# Side-chain replacements in a minibinder against a DNA methyltransferase

The binder covered a helix and several neighboring loops of a DNA methyltransferase from Pseudomonadota. On this surface, leucines and a phenylalanine lay beside a loop rich in arginine and glycine. The 65-residue minibinder faced it with two helices. All structures and binding effects described here were computed, not measured.

Target sequence: MTAGYSQETLARAKSLRHALTDQEKKLWGALRDRRLGGFKFRKQQPIGPFIADFVCQDQRLIVEIDGSQHAESQTDTARDAFLNDKGYRVLRVWNNEVTGNLSGVLTAILAALSDPHPPIASQWAPPSP

Starting binder sequence: MTPAEFFRRFRAAVRAYLEALKRSGLSKAERIMPLEGLRAITLIVNPLEDAEKRRQRRLNGGDPQ

Predicted starting complex, target first:
Amino acid sequence: MTAGYSQETLARAKSLRHALTDQEKKLWGALRDRRLGGFKFRKQQPIGPFIADFVCQDQRLIVEIDGSQHAESQTDTARDAFLNDKGYRVLRVWNNEVTGNLSGVLTAILAALSDPHPPIASQWAPPSP
Amino acid sequence: MTPAEFFRRFRAAVRAYLEALKRSGLSKAERIMPLEGLRAITLIVNPLEDAEKRRQRRLNGGDPQ
């Protein structure tokens, strides 16, 4: 499924049972139903031609689970510029951190929600051991 | 205070605390320990709220609303 498709096309793609990854399910379990600080998150939220993994709309915060390595930086730059123009900020977290350090990921999300000068995009990683 | 009111007030207090941290002038590093504490408290409170929601559904005849 590519960004910019109609709502009917997006609905059909979801009905073909493209399941969330285990990491997406795990993070959603912690974000759903206002579980993190009472903030309302939505999953797989379309914003313009893009689909965001998780969005806290009232704080304009997008949280993205990034694959095992760094995401493609050129495509990410254009996407982030579009989202920032719409007033959103992007926090990226590594897939393996969701799996092995969910508590750190959740603390990073709270830190983004309390940041007085949030960057338009950032990649979170825990401090080195 | 009802359990539902307690959970609403808890969420409001969390939001107020985050706003206070935002205005505090503390660096990102200095905010980590308070935020870890807040996250840890949420870990305790969420199951209590889940249990209360299950109790309310049973009292309402088990309607999955």
């Amino acid at each position: 499924m590519t960004a910019g498709y109609s709502q009917e096309t997006l609905a059909r793609a979801k009905s073909l049972r493209h399941a969330l990854t285990d990491q997406e399910k795990k993070l959603w379990g912690a974000l759903r139903d206002r579980r993190l600080g009472g903030f309302k998150f939505r999953k797989q939220q379309p914003i313009g031609p893009f689909i965001a993994d998780f969005v806290c709309q009232d704080q304009r915060l997008i949280v993205e689970i990034d694959g095992s390595q760094h995401a493609e930086s050129q495509t990410d730059t254009a996407r982030d510029a579009f989202l920032n123009d719409k007033g959103y900020r992007v926090l990226r977290v590594w897939n393996n951190e969701v799996t092995g350090n969910l508590s750190g990921v959740l603390t990073a999300i709270l830190a983004a929600l309390s940041d007085p000068h949030p960057p338009i995009a950032s990649q979170w990683a825990p401090p080195s051991p | 205070m009802t359990p539902a009111e307690f959970f609403r007030r808890f969420r409001a207090a969390v939001r107020a605390y985050l706003e206070a941290l935002k205005r505090s002038g503390l660096s990102k590093a200095e905010r980590i320990m308070p935020l870890e504490g807040l996250r840890a408290i949420t870990l305790i409170v969420n199951p209590l709220e889940d249990a209360e929601k299950r109790r309310q559904r049973r009292l309402n005849g088990g309607d999955p609303q």

Each variant was made from, and compared with, the template, meaning the best design up to that point. All replacements were in the binder.

## 1. Arg31→Asn

Predicted binding for Arg31→Asn was far weaker than for the template. In helix 2, Arg31 had hydrogen-bonded to target Ser114 and the backbone of target Ala111. The variant could not be placed reliably, perhaps because asparagine was too short to reach these partners.

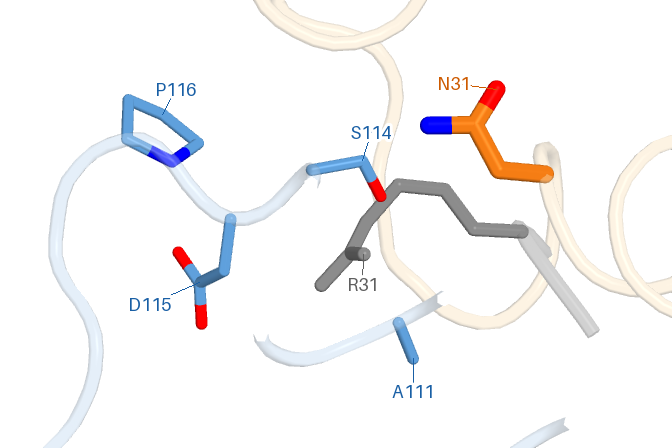
Arg31→Asn is shown with the old side chain in gray, the new one in orange, and target Ala111, Ser114, Asp115 and Pro116 in blue. In every panel, a dashed line is a polar contact in that particular model; some don't hold up in repeat predictions, and the text doesn't count them.

## 2. Lys22→Arg

Relative to the template, Lys22→Arg did not appreciably alter the predicted association. Lys22, in helix 1, lay against target Ser114, Asp115 and Pro116. Arginine, similarly long and positive, retained the serine and proline contacts and hydrogen-bonded to the backbone of target Leu113. The template kept lysine.

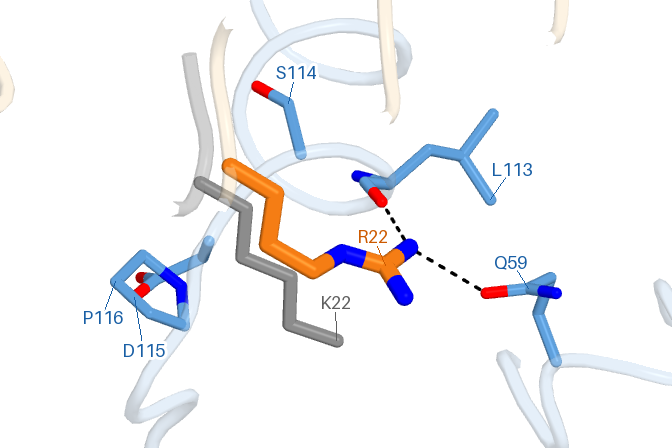
Lys22→Arg is shown with target Leu113, Ser114, Asp115 and Pro116.

## 3. Asp50→Tyr

The prediction for Asp50→Tyr was a steep fall in binding. Asp50, in helix 2, had formed a salt bridge with target Arg35. A bulky, neutral tyrosine could not supply that charge pairing, which may explain why no dependable binding mode emerged.

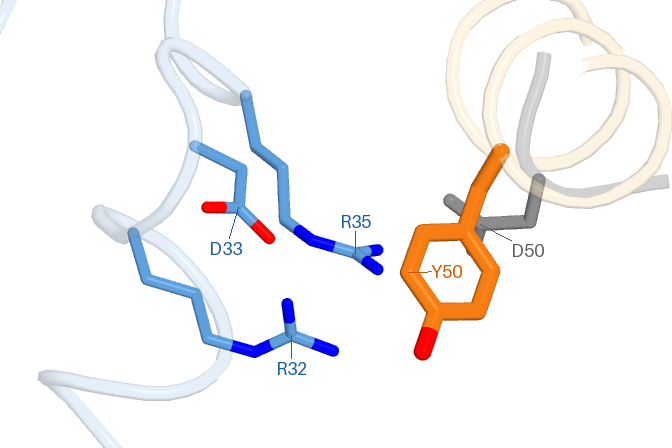
Asp50→Tyr is overlaid on the template's pose near target Arg32, Asp33 and Arg35.

## 4. Lys22→Arg + Glu36→Arg

For modelled binding, Lys22→Arg + Glu36→Arg was highly detrimental. Glu36, in helix 2, had rested against target Thr107, and the variant's contacts were uncertain. Since Lys22→Arg alone was neutral, the likelier cause was Arg36, which added positive charge opposite an already arginine-rich site.

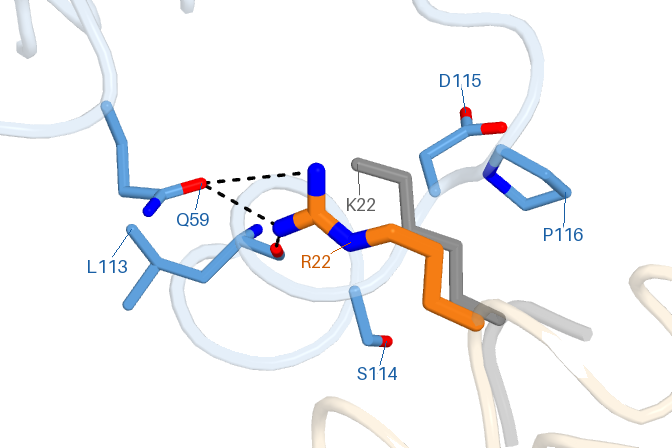
Lys22→Arg from this pair is shown with target Gln59 and Leu113 through Pro116.

## 5. Lys22→Leu

With Lys22→Leu, the predicted interaction suffered severely. No well-defined complex was obtained. Lysine's neighbors on the target, Ser114, Asp115 and Pro116, formed a largely polar, acidic edge that probably suited a flexible, positive side chain better than a branched hydrocarbon.

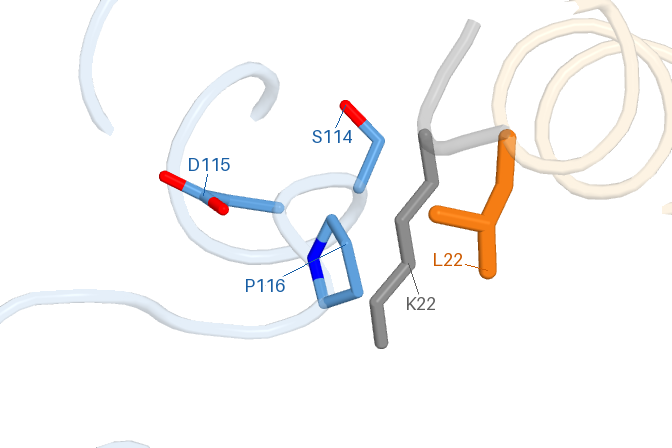
Lys22→Leu is shown beside target Ser114, Asp115 and Pro116.

## 6. Arg11→Met + Thr42→Phe

Overall, the Arg11→Met + Thr42→Phe variant was expected to bind much more weakly. Arg11, in helix 1, had contacted target Gly38, while Thr42, in helix 2, only grazed target Arg35. The variant had no trustworthy placement, and the effects of removing a charge and adding a ring could not be separated.

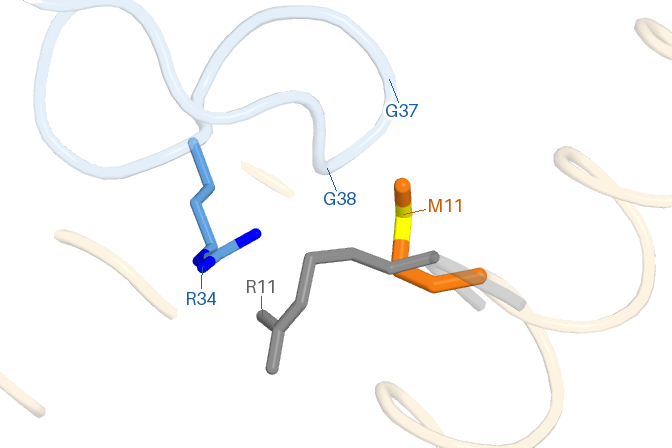
Arg11→Met is overlaid on the template's pose near target Arg34, Gly37 and Gly38.

## 7. Asn46→Val

Computed binding strength for Asn46→Val was lower than for the template. Asn46, in helix 2, had leaned on target Arg35 and hydrogen-bonded to its backbone. Valine preserved only the packing, suggesting that a polar side chain was better suited beside this charged loop.

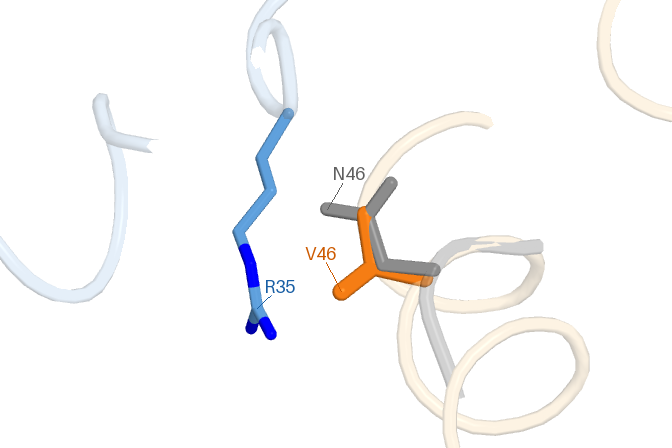
Asn46→Val is shown beside target Arg35.

## 8. Leu18→Val

Relative to the template, Leu18→Val strengthened the predicted association. This helix 1 position stayed against target Phe39 and Ser114 but exchanged target Leu110 for Leu113. Binder Arg31 gained packing against target Ser114, and binder Arg39 gained a hydrogen bond to target Ser103, although binder Asn46 lost its bond to the target backbone. The smaller hydrophobic residue may have let the helices settle more snugly. This variant became the template.

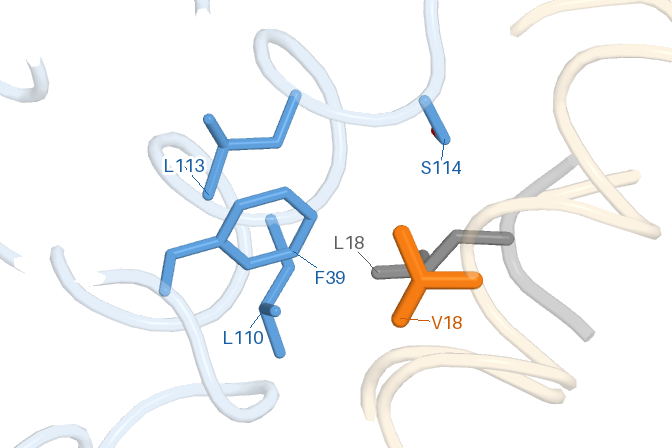
Leu18→Val is shown among target Phe39, Leu110, Leu113 and Ser114.

## 9. Arg15→Tyr

For Arg15→Tyr, predicted binding was sharply down. Despite lying near the like-charged target Arg34, Arg15 in helix 1 had covered target Gly38 and Phe39 and formed a salt bridge with target Asp58. Tyrosine gave no credible complex, plausibly because its ring could not replace the charge pair.

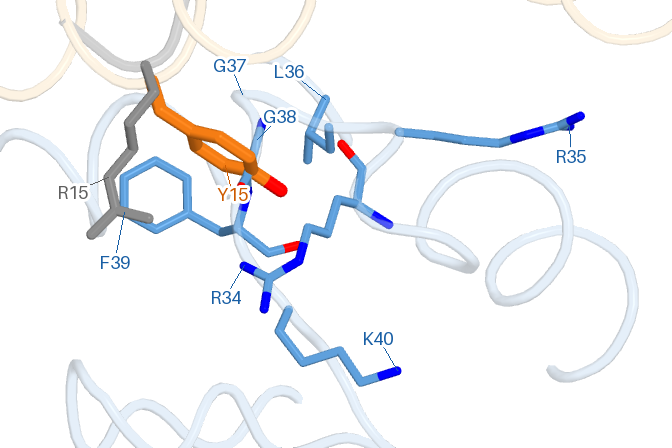
Arg15→Tyr is overlaid on the template's pose beside target Arg34 through Lys40.

## 10. Thr42→Tyr

In terms of computed binding, Thr42→Tyr was strongly detrimental. Threonine had scarcely reached target Arg35, whereas tyrosine lay across target Arg35, Leu36 and Gly37 and hydrogen-bonded to the Gly38 backbone. Binder Arg39 lost its hydrogen bond to target Ser103. These contacts did not explain so large a decline, though the ring may have crowded the loop.

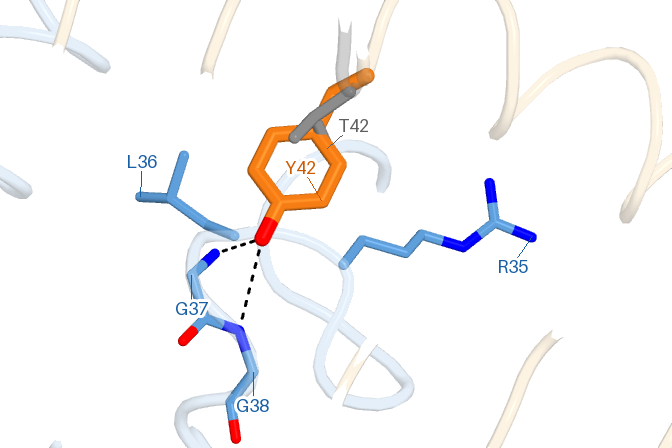
Thr42→Tyr is shown with target Arg35, Leu36, Gly37 and Gly38.

## 11. Leu43→Glu

With Leu43→Glu, the modelled interaction benefited. Leu43, in helix 2, had touched target Leu106, but glutamate made no persistent target contact, and the hydrogen bond from binder Arg39 to target Ser103 disappeared. Direct contacts therefore did not account for the gain, although added negative charge may have complemented the target's arginines at a distance. Glu43 joined Val18 in the template.

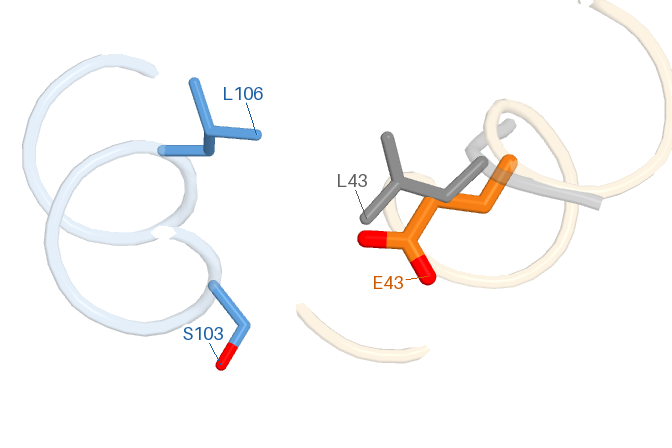
Leu43→Glu is shown near target Ser103 and Leu106.

## 12. Lys22→Ser + Asn46→Glu

All told, the Lys22→Ser + Asn46→Glu variant was predicted to bind more weakly. Ser22 hydrogen-bonded to the backbone of target Ser114 but lacked lysine's contacts with target Asp115 and Pro116. Glu46 added a salt bridge to target Arg35, and binder Arg11 and Arg39 also gained contacts. Shortening residue 22 may have outweighed these additions, but neither replacement was tested alone.

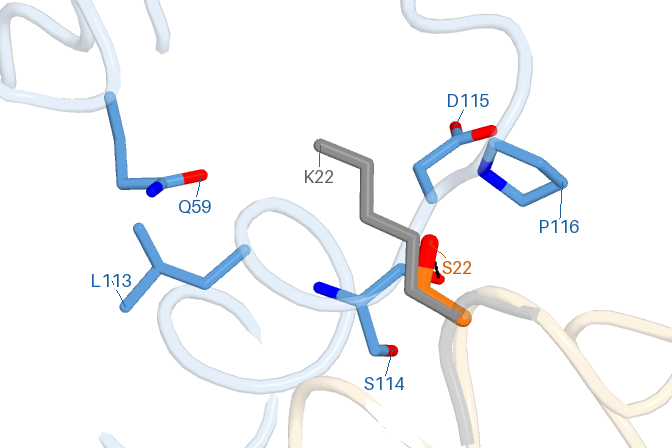
Lys22→Ser is shown with target Gln59 and Leu113 through Pro116.

## 13. Arg15→Glu

Expected binding strength for Arg15→Glu was far below that of the template. Glutamate still touched target Phe39 but lost the salt bridge to target Asp58, the packing on Gly38 and the backbone hydrogen bond with Gly37. New contacts from binder Arg11 and Asn46 did not compensate. Together with the tyrosine result, this pointed to a need for positive charge opposite target Asp58.

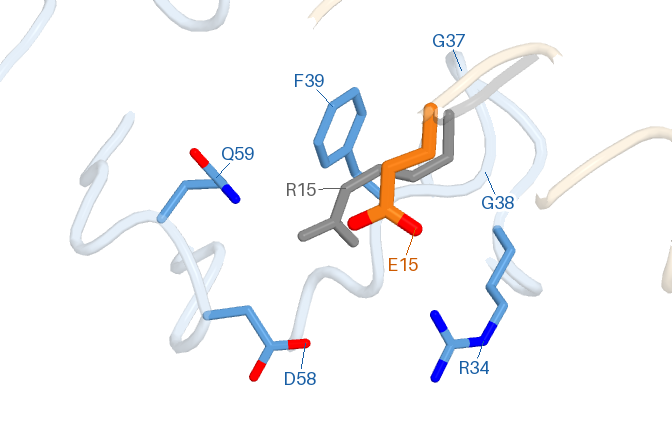
Arg15→Glu is shown with target Arg34, Gly37, Gly38, Phe39 and Asp58.

## 14. Arg31→Thr

Compared with the template, Arg31→Thr weakened the computed association. Arginine's hydrogen bonds to target Ala111 and Ser114 vanished, and threonine merely brushed the serine. A new salt bridge between binder Lys28 and target Asp115 may have softened the loss. Like asparagine, threonine apparently lacked the necessary reach.

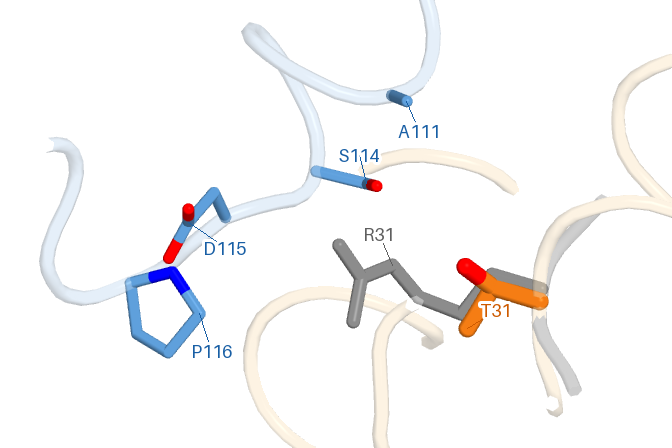
Arg31→Thr is shown near target Ala111, Ser114 and Asp115.

## 15. Leu35→Val

For Leu35→Val, predicted binding was essentially flat. At this helix 2 position, valine preserved leucine's hydrophobic contacts with target Leu110 and Ala111 and also met Thr107. Changes elsewhere may have balanced out: binder Arg31, for example, gained a salt bridge to target Asp115 but lost its bond to target Ala111. The template retained leucine.

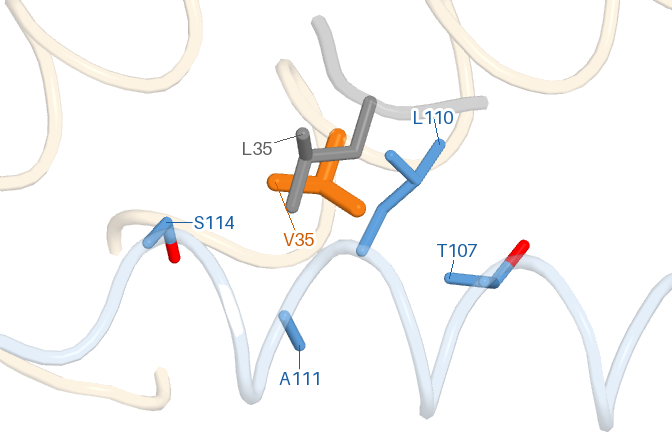
Leu35→Val is shown against target Thr107, Leu110 and Ala111.

## 16. Lys22→Ile

As far as modelled binding went, Lys22→Ile was very harmful. Isoleucine kept no stable hold where lysine had met target Ser114 through Pro116, and the binder shifted. Its Val18 left target Leu113 and Ser114, and its Arg31 lost the bond to target Ala111. As with leucine, a hydrophobic side chain seemed mismatched to this polar edge.

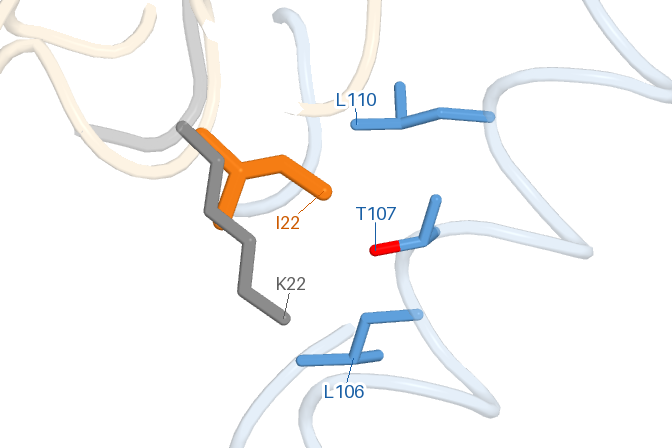
Lys22→Ile is shown with the old binder overlaid on the new pose, near target Leu106, Thr107 and Leu110.

## 17. Val14→Met + Glu19→Pro

With Val14→Met + Glu19→Pro, both in helix 1, the predicted interaction suffered. Methionine contacted target Gly37 as valine had, while proline lost glutamate's marginal contact with target Phe39 and Gln59. Binder Leu38 gained target Leu110, but binder Arg15 lost target Phe39 and Asp58, and binder Arg31 lost its bond to target Ala111. Proline, which lacks a backbone amide hydrogen, may have distorted the helix, though its effect was not isolated.

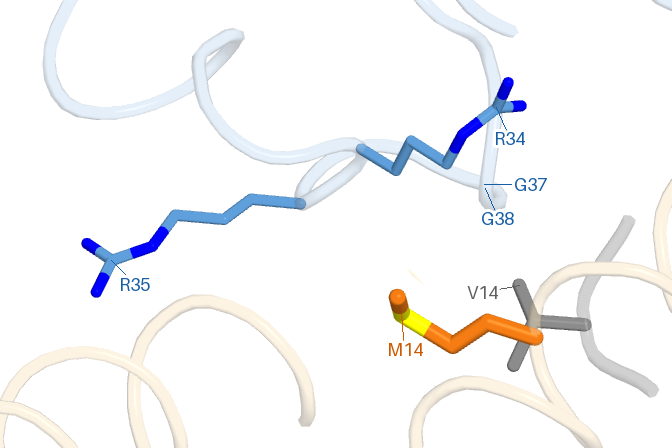
Val14→Met is shown beside target Arg34, Arg35, Gly37 and Gly38.

## 18. Val18→Glu + Glu19→Arg

Overall, the Val18→Glu + Glu19→Arg variant was computed to bind far more weakly. Val18 had nestled against target Phe39, Leu113 and Ser114, whereas binder Glu19 was peripheral. The variant's position on the target remained unresolved. Burying a carboxylate among hydrophobic residues was a plausible penalty, but a contribution from Arg19 could not be excluded.

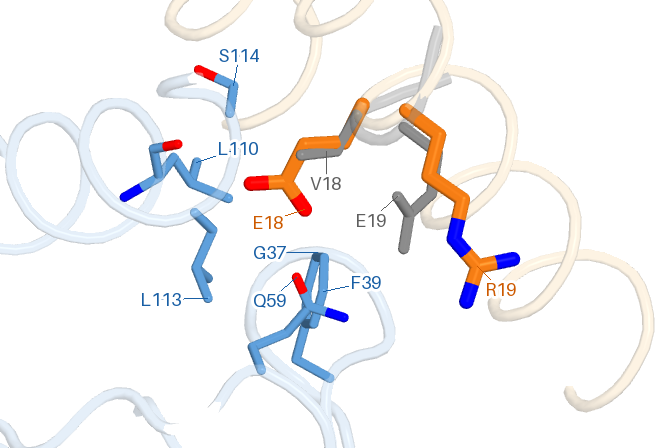
Val18→Glu + Glu19→Arg is overlaid on the template's pose near target Phe39, Gln59, Leu110 and Leu113.

## 19. Val14→Ala + Arg39→Leu

Predicted binding strength for Val14→Ala + Arg39→Leu was higher than for the template. Ala14 maintained the contact with target Gly37. In helix 2, Leu39 stayed against target Ser103 and Leu106 without arginine's hydrogen bond to target Thr107, which also lost contact with binder Glu36. Leucine may have matched the hydrophobic helix face better, or alanine may have fitted the loop more easily. Their contributions were not separated, and both were carried forward.

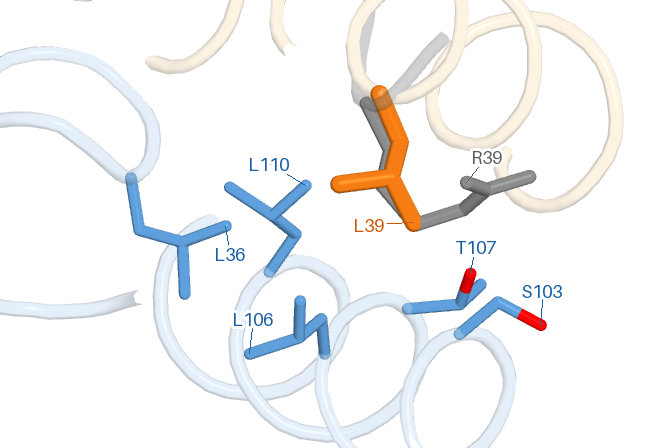
Arg39→Leu is shown with target Ser103, Leu106, Thr107 and Leu110.

## Final design and interface preferences

The best design was variant 19, carrying Val14→Ala + Leu18→Val + Arg39→Leu + Leu43→Glu. It was predicted to bind far better than the starting binder, with a confidently modelled interface.

Final binder sequence: MTPAEFFRRFRAAARAYVEALKRSGLSKAERIMPLEGLLAITEIVNPLEDAEKRRQRRLNGGDPQ

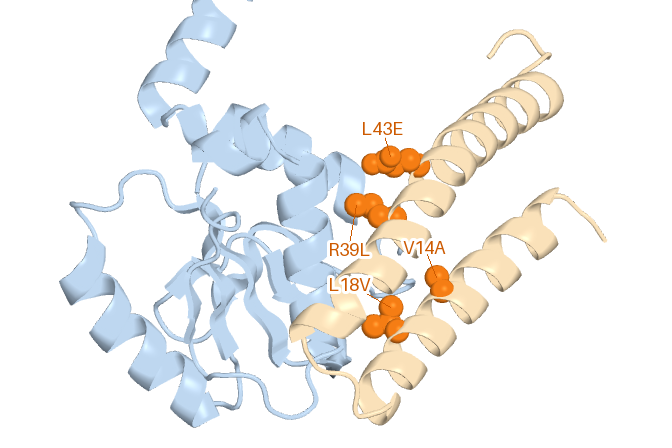
The final complex is shown with the target in pale blue, the binder in pale orange, and side chains that differ from the start as orange spheres.

The predictions favored a compact hydrophobic center. Binder Val18 met target Phe39 and Leu113, and either leucine or valine at binder position 35 covered target Leu110 and Ala111. Binder Ala14 and Leu39, facing target Gly37 and Leu106 respectively, were favored as a pair.

Around this center, the models favored charged and polar binder residues: Arg15 opposite target Asp58, Arg31 reaching target Ala111 and Ser114, lysine or arginine at position 22, and Asn46 and Asp50 beside target Arg35. Glutamate was preferred to leucine at binder position 43, even without a lasting contact.

The predictions argued against shortening binder Arg31, removing the charge of Arg15 or Asp50, and placing branched hydrophobic residues at positions 22 or 46 or an aromatic ring at 42. Paired replacements also cast doubt on binder Glu18, Pro19 and Arg36. Additional contacts alone did not ensure better predicted binding, and matching side-chain size and charge to each part of the surface appeared to matter more.